Mutations in an antibody Fv directed at an ANTAR domain-containing protein

The target is an ANTAR domain-containing protein, of which the sequence studied may be a single domain. The site is a mostly helical surface with some adjoining loop residues, and it mixes charged and hydrophobic side chains. All structures and outcomes here are computed predictions, and none comes from an experiment.

Target sequence: MVDQAIGMVVALGRVSPDQAWTVLREVSQRTNIKLRNVADLILVWGRTGLLPADVRTVLEDVLDRLGPTQIPGTPPDD

Starting Fv: VH: QVQLQQPGAELVRPGASVKLSCKASGYTFTDHNINWFKQRPDQGLEWIGRIITTFGVVHYNQKFKDKAILTVDRSSSTAYMQLSSLTSEDSAVYYCTREADLDPEVEIMDYWGQGTSVTVSS VL: DVVMTQTPLSLPVSLGDQASISCRSSQTLLSYGGYTALHWYLQKPGQSPKLLIYKASNRYSGVPDRFSGSGSGTDFTLKISRVEAEDLGVYFCSQSLSRPLTFGGGTKLEIK

The predicted pose of the binder on its target:
Amino acid sequence: MVDQAIGMVVALGRVSPDQAWTVLREVSQRTNIKLRNVADLILVWGRTGLLPADVRTVLEDVLDRLGPTQIPGTPPDD
Amino acid sequence: QVQLQQPGAELVRPGASVKLSCKASGYTFTDHNINWFKQRPDQGLEWIGRIITTFGVVHYNQKFKDKAILTVDRSSSTAYMQLSSLTSEDSAVYYCTREADLDPEVEIMDYWGQGTSVTVSS
Amino acid sequence: DVVMTQTPLSLPVSLGDQASISCRSSQTLLSYGGYTALHWYLQKPGQSPKLLIYKASNRYSGVPDRFSGSGSGTDFTLKISRVEAEDLGVYFCSQSLSRPLTFGGGTKLEIK
Repeated sequence: MVDQAIGMVVALGRVSPDQAWTVLREVSQRTNIKLRNVADLILVWGRTGLLPADVRTVLEDVLDRLGPTQIPGTPPDD
Repeated sequence: QVQLQQPGAELVRPGASVKLSCKASGYTFTDHNINWFKQRPDQGLEWIGRIITTFGVVHYNQKFKDKAILTVDRSSSTAYMQLSSLTSEDSAVYYCTREADLDPEVEIMDYWGQGTSVTVSS
Repeated sequence: DVVMTQTPLSLPVSLGDQASISCRSSQTLLSYGGYTALHWYLQKPGQSPKLLIYKASNRYSGVPDRFSGSGSGTDFTLKISRVEAEDLGVYFCSQSLSRPLTFGGGTKLEIK
């Protein structure tokens, strides 16, 4: 189940699998939600568009900081 | 002592609905998720779905998404499964289960209710 | 869906014998995080299933040490070193790597 959520984060966040793994763990740590529950929330979100607001906020912040690798994503300018 | 209390039997008519209860005791209800399983004698165990008790968020087996609705009542520490449009194929024993706190990543069922035998007959 | 195949379907034994039950998955059960999402349950006659072994080889609390699990990847084994009467029933392997969760068809351990 966590492995399926990695695939979802790769697709939606346009990040590598290692980055997706880090995203899931960091979201779990910052929300104090068990990793398998974060994974399931993300999988359900992919089908429904529903994600608890505090989880969504953390997810978006982590993705923004850990570096999208996709075309509309902008690498940070130094 | 952890217990998941289910009614022993339900007799229902074809086309009806039934709402099965699963009352948890002996632990903090929102610390563990609830899964539901169907067992028929010649077809083994099938996973129906999982409810995250803290959030009420459900992940269904696609096979059951139009058959089952999972809910929780946190104030009574009770999980529910409603089965709709019942047919003879829905005659089975239905278990609620507690997800173990044995690993943060993996779903393991450490306690099982006694099961509710649902019989669909005219 | 991950298909779980158990053999044998029925395993007649004498009390005190060693028993060995095989479970094979249609794909690897090794997760990205490095654990094996394979579990064993025992359902005694007239009872609900009970957890025996989780993550291939870990005995659940209260499970006697005559039960052992082994295997990796797609091939797994449950062994009972000396079968006792309370060990009789149906053994199921289960995977929780991929949704839907799936079970083997069961192995009935019975007295011959």

H: marks the binder's heavy chain and L: its light chain, both numbered sequentially, and residues without a prefix belong to the target. Each round mutates the reference, the best design so far, and is compared with it.

Round 1. Valine goes in place of H:Ile52, glutamate in place of H:Pro104 and leucine in place of L:Ser31. The isoleucine packs against Asn37, Asp40 and Leu41, the proline forms a main-chain hydrogen bond with Arg36, and the serine grazes Asp3. The combination is predicted to weaken binding greatly, and no reliable pose emerges. Reduced packing or a looser CDR-H3 could contribute, but the effects cannot be separated.

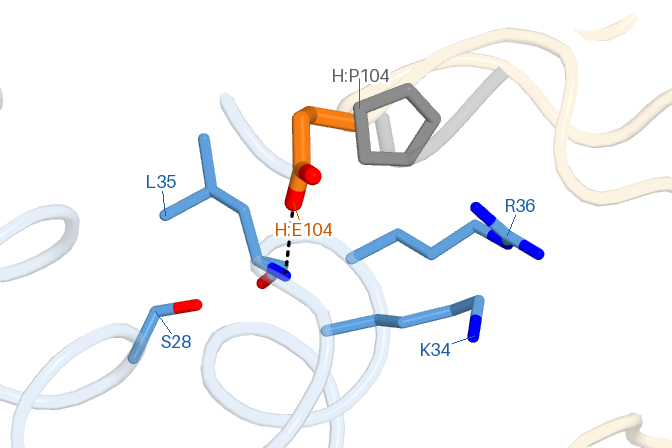
Glutamate in place of H:Pro104 near Ser28, Lys34, Leu35 and Arg36, with the old side chain gray, the new one orange and target residues blue. These views use one predicted model apiece and draw its polar contacts as dashes; only those that persist from model to model count as bonds in the text.

Round 2. Glutamine is tested in place of H:Phe55, whose ring rests on Ile33, Leu41 and Pro52 from CDR-H2. Affinity is expected to fall, so the mutation is dropped. Glutamine only brushes Ile33, and a polar amide is probably a poor substitute for an aromatic ring on this hydrophobic patch.

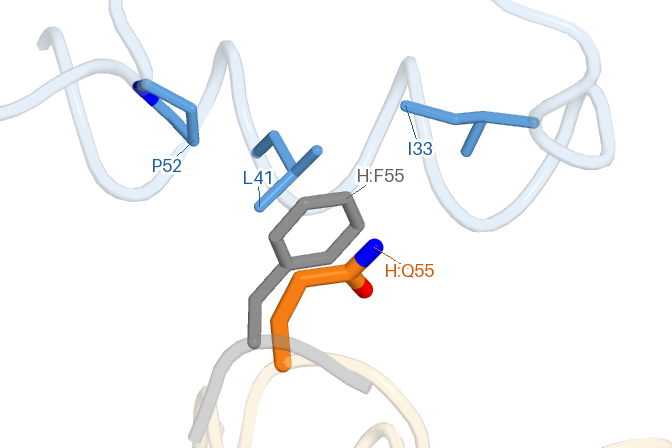
Glutamine in place of H:Phe55, with Ile33, Leu41 and Pro52.

Round 3. The variant has aspartate in place of H:Pro104, phenylalanine in place of H:Glu105 and alanine in place of L:Ser31. The original residues respectively bond to the Arg36 backbone, pack against Val2, Trp21 and Leu35, and skim Asp3. It is inferior by the score. Aspartate preserves the backbone bond, but phenylalanine misses Val2 and alanine has no stable contact. Hydrogen bonds from H:His59 to Asp40 and from L:Tyr32 to the Asp18 backbone also disappear, so the cost may be spread over several small losses.

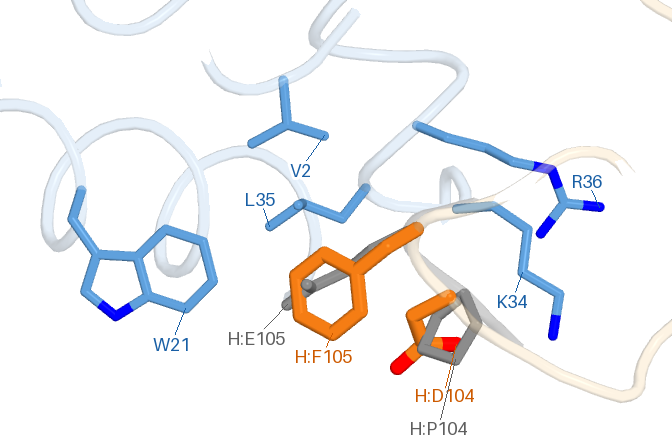
Phenylalanine in place of H:Glu105 and aspartate in place of H:Pro104, with Val2, Trp21, Lys34, Leu35 and Arg36.

Round 4. Threonine stands in place of L:Ser31, a CDR-L1 residue in marginal contact with Asp3. Predicted binding is essentially unchanged, and the starting design remains the reference. Threonine touches Asp3 just as lightly, which suggests room for an extra methyl group at this edge. The H:His59 bond to Asp40 is lost without evident cost.

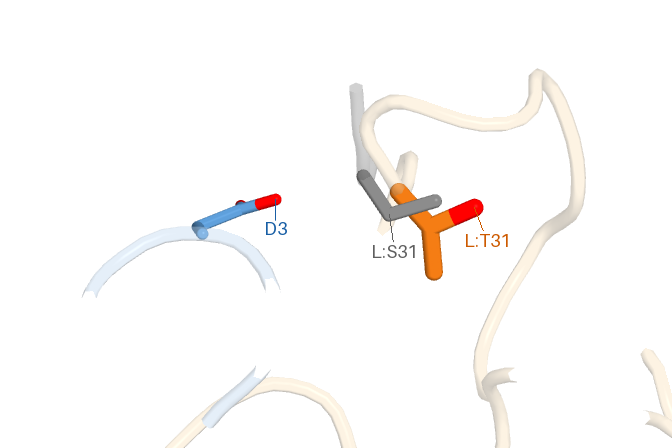
Threonine in place of L:Ser31, beside Asp3.

Round 5. Leucine is introduced in place of H:Val106, which only just reaches Arg36 from CDR-H3. The score shows no real difference, and valine stays. Leucine is equally peripheral, so its added bulk probably finds little to pack against.

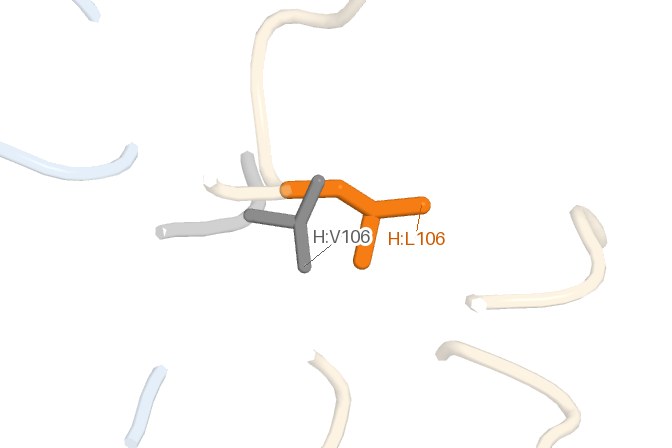
Leucine in place of H:Val106, with no target residue near enough to draw.

Round 6. This round puts asparagine in place of H:Arg50 and tyrosine in place of L:Ser31. The arginine forms a salt bridge with Asp40 and a hydrogen bond with Asn37, despite lying near the positive Arg36, while the serine grazes Asp3. The pair is expected to reduce affinity sharply and yields no dependable pose. Asparagine is short and neutral and cannot form the salt bridge, although the bulky tyrosine may also contribute.

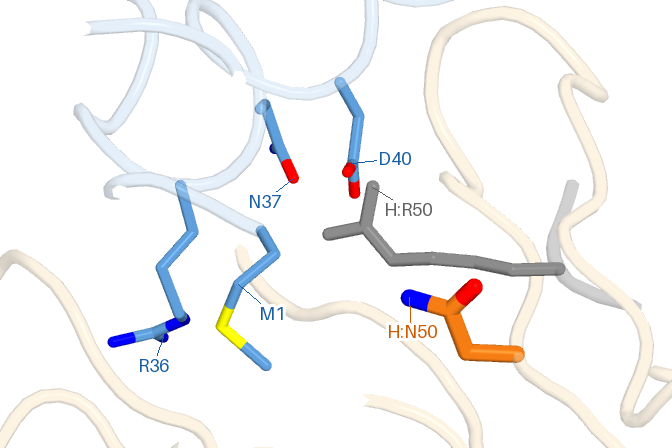
Asparagine in place of H:Arg50, with Met1, Arg36, Asn37 and Asp40.

Round 7. The mutations are aspartate in place of H:Glu105, serine in place of L:Leu30 and threonine in place of L:Gly33. The glutamate lies against Val2, Trp21 and Leu35, while the leucine skims Asp3 and the glycine Trp21. Together they are predicted to weaken binding, and the pose is uncertain. A shorter reach at H:105 or a reshaped CDR-L1 is a possible cause.

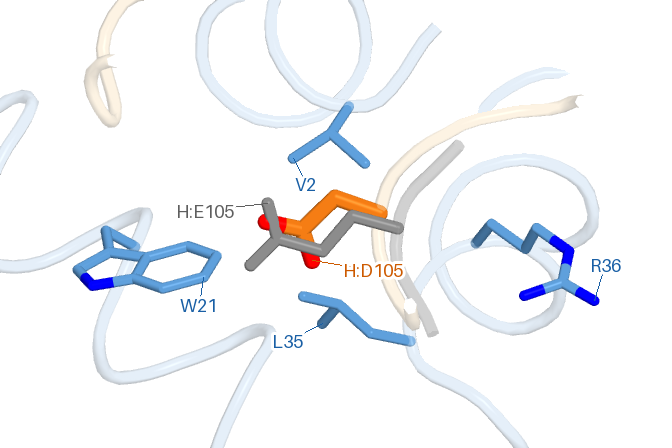
Aspartate in place of H:Glu105, with Val2, Trp21, Leu35 and Arg36.

Round 8. Threonine appears in place of both L:Ser31 and L:Ser96, which lightly touch Asp3 and Met1 respectively. Expected affinity stays about level, and neither mutation is kept. Both contacts remain faint, consistent with conservative changes at the rim of the interface.

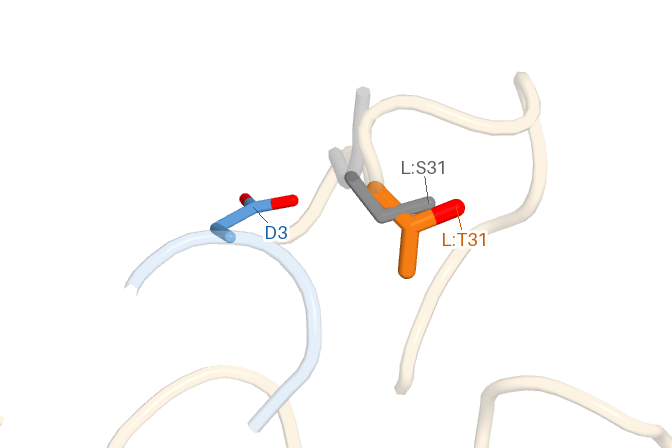
Threonine in place of L:Ser31, shown with Asp3.

Round 9. The variant carries aspartate in place of H:Asn33, valine in place of H:Glu107 and glutamate in place of L:Arg99. The asparagine hydrogen-bonds to Asn37, and H:Glu107 packs on Met1. The arginine also contacts Met1, bonds to Gln4 through its backbone and forms a salt bridge with Asp40. The set is predicted to strengthen binding and becomes the reference. The Asn37, Met1 and Gln4 contacts all survive, and valine plausibly suits a methionine neighbor. However, L:Glu99 now faces the like-charged Asp40, and the salt bridge from H:Asp101 to Lys34 is lost, so the contacts do not explain the gain.

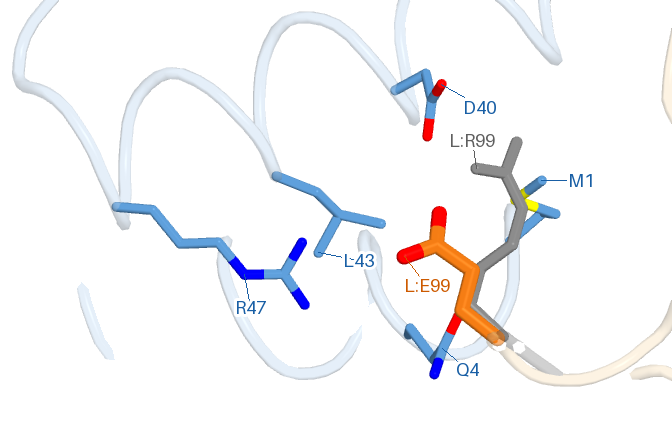
Glutamate in place of L:Arg99, with Met1, Gln4, Asp40, Leu43 and Arg47.

Round 10. Isoleucine goes in place of H:Val58, phenylalanine in place of H:Asp103 and tyrosine in place of L:Gly33. The aspartate's backbone bonds to Arg36, while the valine brushes Val44 and the glycine Trp21. By the score, the result is far inferior, and it has no trustworthy pose. Two aromatic rings where small residues stood may crowd the interface or distort the loops.

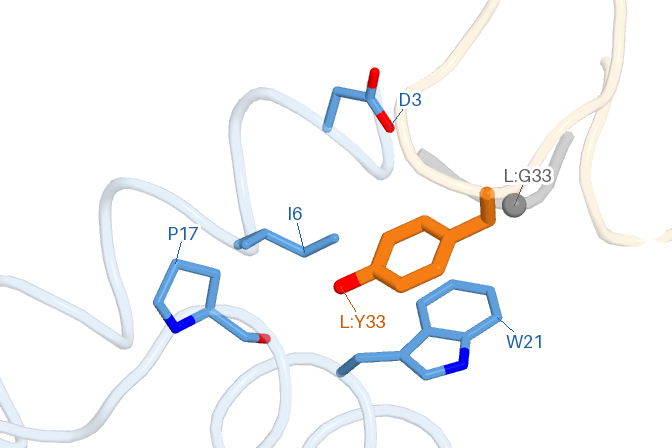
Tyrosine in place of L:Gly33, overlaid on the reference pose, with Asp3, Ile6, Pro17 and Trp21.

Round 11. Serine is tested in place of H:Asp103, methionine in place of L:Ser96 and lysine in place of L:Leu101. The aspartate makes a backbone bond to Arg36, the serine skims Met1, and the leucine packs against Met1. A large drop in affinity is expected, and the complex cannot be modelled reliably. Burying a lysine beside Met1 could be costly, as could disturbing CDR-H3, but neither is tested alone.

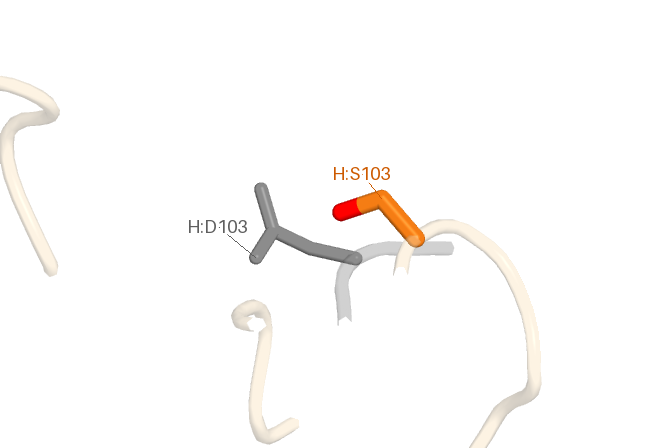
Serine in place of H:Asp103, overlaid on the reference pose, with no target residue near enough to draw.

Round 12. CDR-H2 receives lysine in place of H:Arg50 and leucine in place of H:Ile52. The arginine engages Asn37 and Asp40, and the isoleucine at this stage packs on Asn37 and Leu41. The pair is expected to enhance affinity and is carried forward. Lysine gives up the Asn37 bond but keeps the Asp40 salt bridge, while leucine adds packing on Asp40. H:His59 shifts its hydrogen bond to the Asp40 backbone. A closer fit around Asp40 with the positive charge preserved may explain the joint gain.

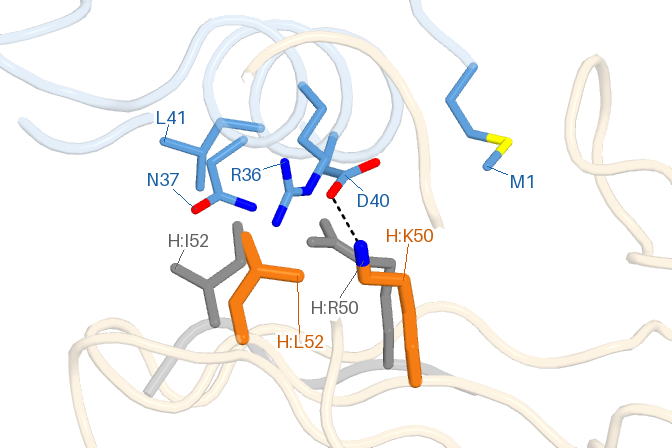
Lysine in place of H:Arg50 and leucine in place of H:Ile52, with Met1, Arg36, Asn37, Asp40 and Leu41.

Round 13. CDR-H3 takes tyrosine in place of both H:Ala100 and H:Pro104, and methionine in place of H:Glu105. The alanine and proline bond to Arg36 through their backbones, and the glutamate rests on Trp21 and Leu35. These mutations are predicted to weaken binding severely, leaving no credible pose. The two large rings may be incompatible with the loop shape that holds Arg36.

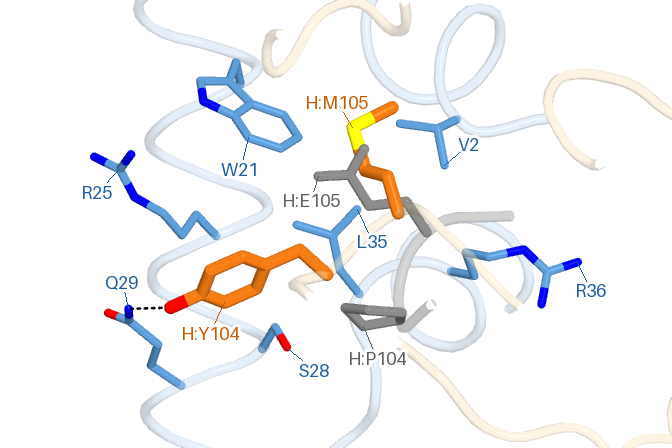
Methionine in place of H:Glu105 and tyrosine in place of H:Pro104, with Val2, Trp21, Arg25, Ser28, Gln29, Leu35 and Arg36.

Round 14. Asparagine stands in place of H:Phe55, which still covers Ile33, Leu41 and Pro52. The variant proves far inferior by the score. Only a faint contact with Leu41 remains at this position, and new packing of H:Trp47 on Met1 does not compensate. Together with round 2, this suggests that the patch needs a large nonpolar partner.

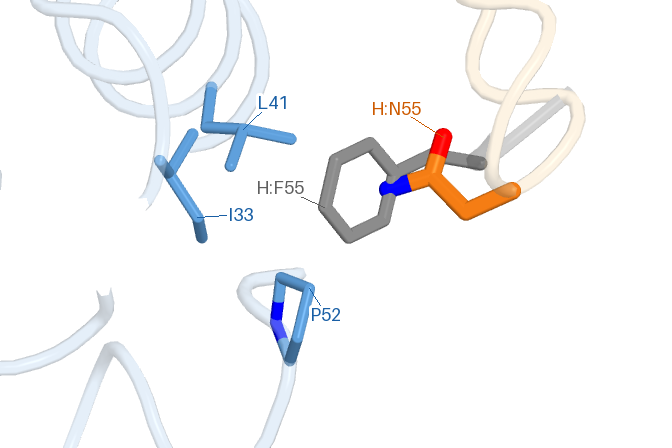
Asparagine in place of H:Phe55, with Ile33, Leu41 and Pro52.

Round 15. The mutations are serine in place of H:Ala100 and leucine in place of L:Tyr32. The alanine's backbone bonds to Arg36. The tyrosine packs against Ile6, Pro17, Asp18 and Trp21, hydrogen-bonds to Asp18, and bonds to Asp3 through its backbone. The pair is expected to reduce affinity. Serine keeps the Arg36 bond and H:Asp101 regains its bridge to Lys34, but leucine contacts only Asp3. Loss of the ring and its hydroxyl is the likelier cause, though it is not isolated.

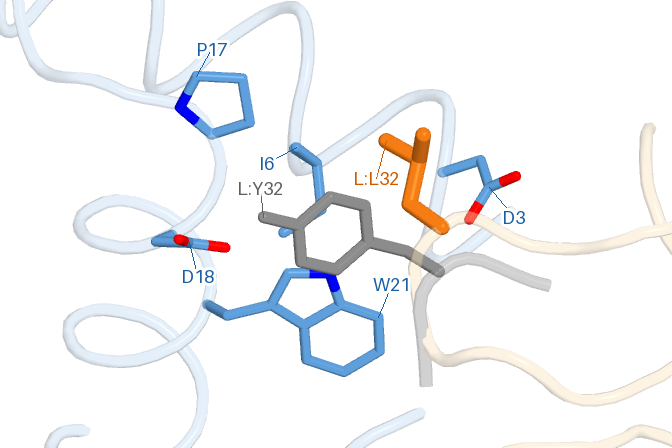
Leucine in place of L:Tyr32, with Asp3, Ile6, Pro17, Asp18 and Trp21.

Round 16. Isoleucine is introduced in place of L:Tyr35, a CDR-L1 residue with no stable target contact. The mutation is predicted to strengthen binding, and this variant becomes the reference. Isoleucine makes no stable contact either, but H:Glu105 trades Trp21 and Leu35 for Val2 and approaches the like-charged Asp3. The benefit may arise indirectly through loop packing, as the contacts offer no clear explanation.

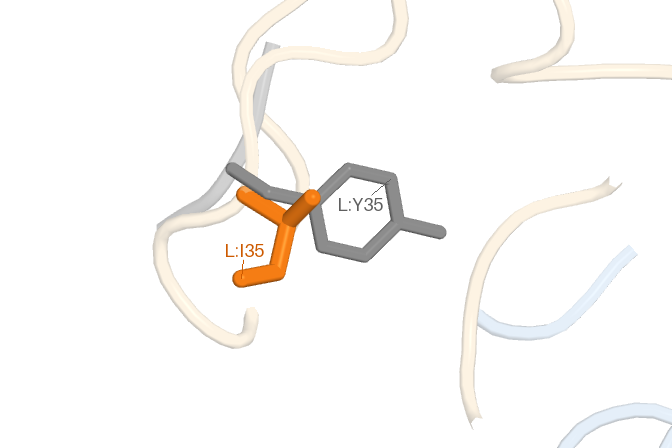
Isoleucine in place of L:Tyr35, with no target residue near enough to draw.

Round 17. Leucine goes in place of H:Val58, which grazes Val44 and Arg47, and asparagine in place of L:Ser98, which packs on Gln4. Expected affinity falls steeply, and both are discarded. Neither new residue holds a steady contact. H:Lys50 also loses its salt bridge to Asp40 and H:Leu52 its packing on Leu41, suggesting that these peripheral mutations unsettle the center of the interface.

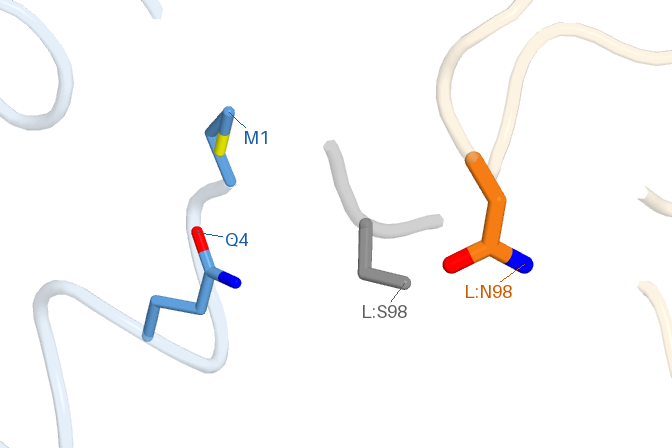
Asparagine in place of L:Ser98, with Met1 and Gln4.

The best design overall is that of round 16, which carries H:Asp33, H:Lys50, H:Leu52, H:Val107, L:Ile35 and L:Glu99. It is far superior to the starting design by the score, and its interface is predicted with confidence.

Final Fv: VH: QVQLQQPGAELVRPGASVKLSCKASGYTFTDHDINWFKQRPDQGLEWIGKILTTFGVVHYNQKFKDKAILTVDRSSSTAYMQLSSLTSEDSAVYYCTREADLDPEVVIMDYWGQGTSVTVSS VL: DVVMTQTPLSLPVSLGDQASISCRSSQTLLSYGGITALHWYLQKPGQSPKLLIYKASNRYSGVPDRFSGSGSGTDFTLKISRVEAEDLGVYFCSQSLSEPLTFGGGTKLEIK

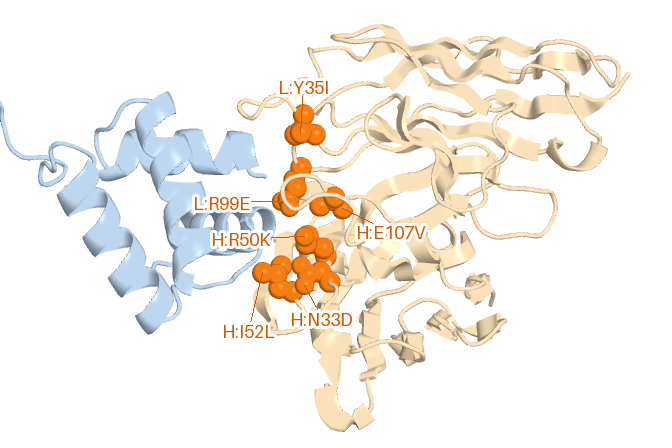
The final complex, with the target pale blue, the binder pale orange and side chains that differ from the start as orange spheres.

The predictions favor a large hydrophobic ring at H:55 over Ile33, Leu41 and Pro52, the requirement best supported by single mutations. Beside it, they favor aliphatic packing from H:Leu52 and H:Val57 around Leu41, and a positive charge at H:50 to pair with Asp40. Arg36 is held by a salt bridge from H:Glu99 and by the backbones of H:Ala100, H:Asp103 and H:Pro104, so the shape of CDR-H3 appears important. H:Asp33 bonds to Asn37, and H:Asp101 pairs with Lys34. On the light chain, the favored design keeps tyrosine at L:32 against Ile6, Pro17, Asp18 and Trp21, has isoleucine at L:35, and packs L:Glu99 and L:Leu101 against Met1 alongside H:Val107.

The predictions argue against polar amides at H:55. Less certainly, because these mutations come in groups, they also disfavor a short neutral residue at H:50, aromatic substitutions in CDR-H3, lysine at L:101, and larger residues at L:33, H:58 or L:98. Conservative mutations at the rim positions L:31, L:96 and H:106 are predicted to make little difference.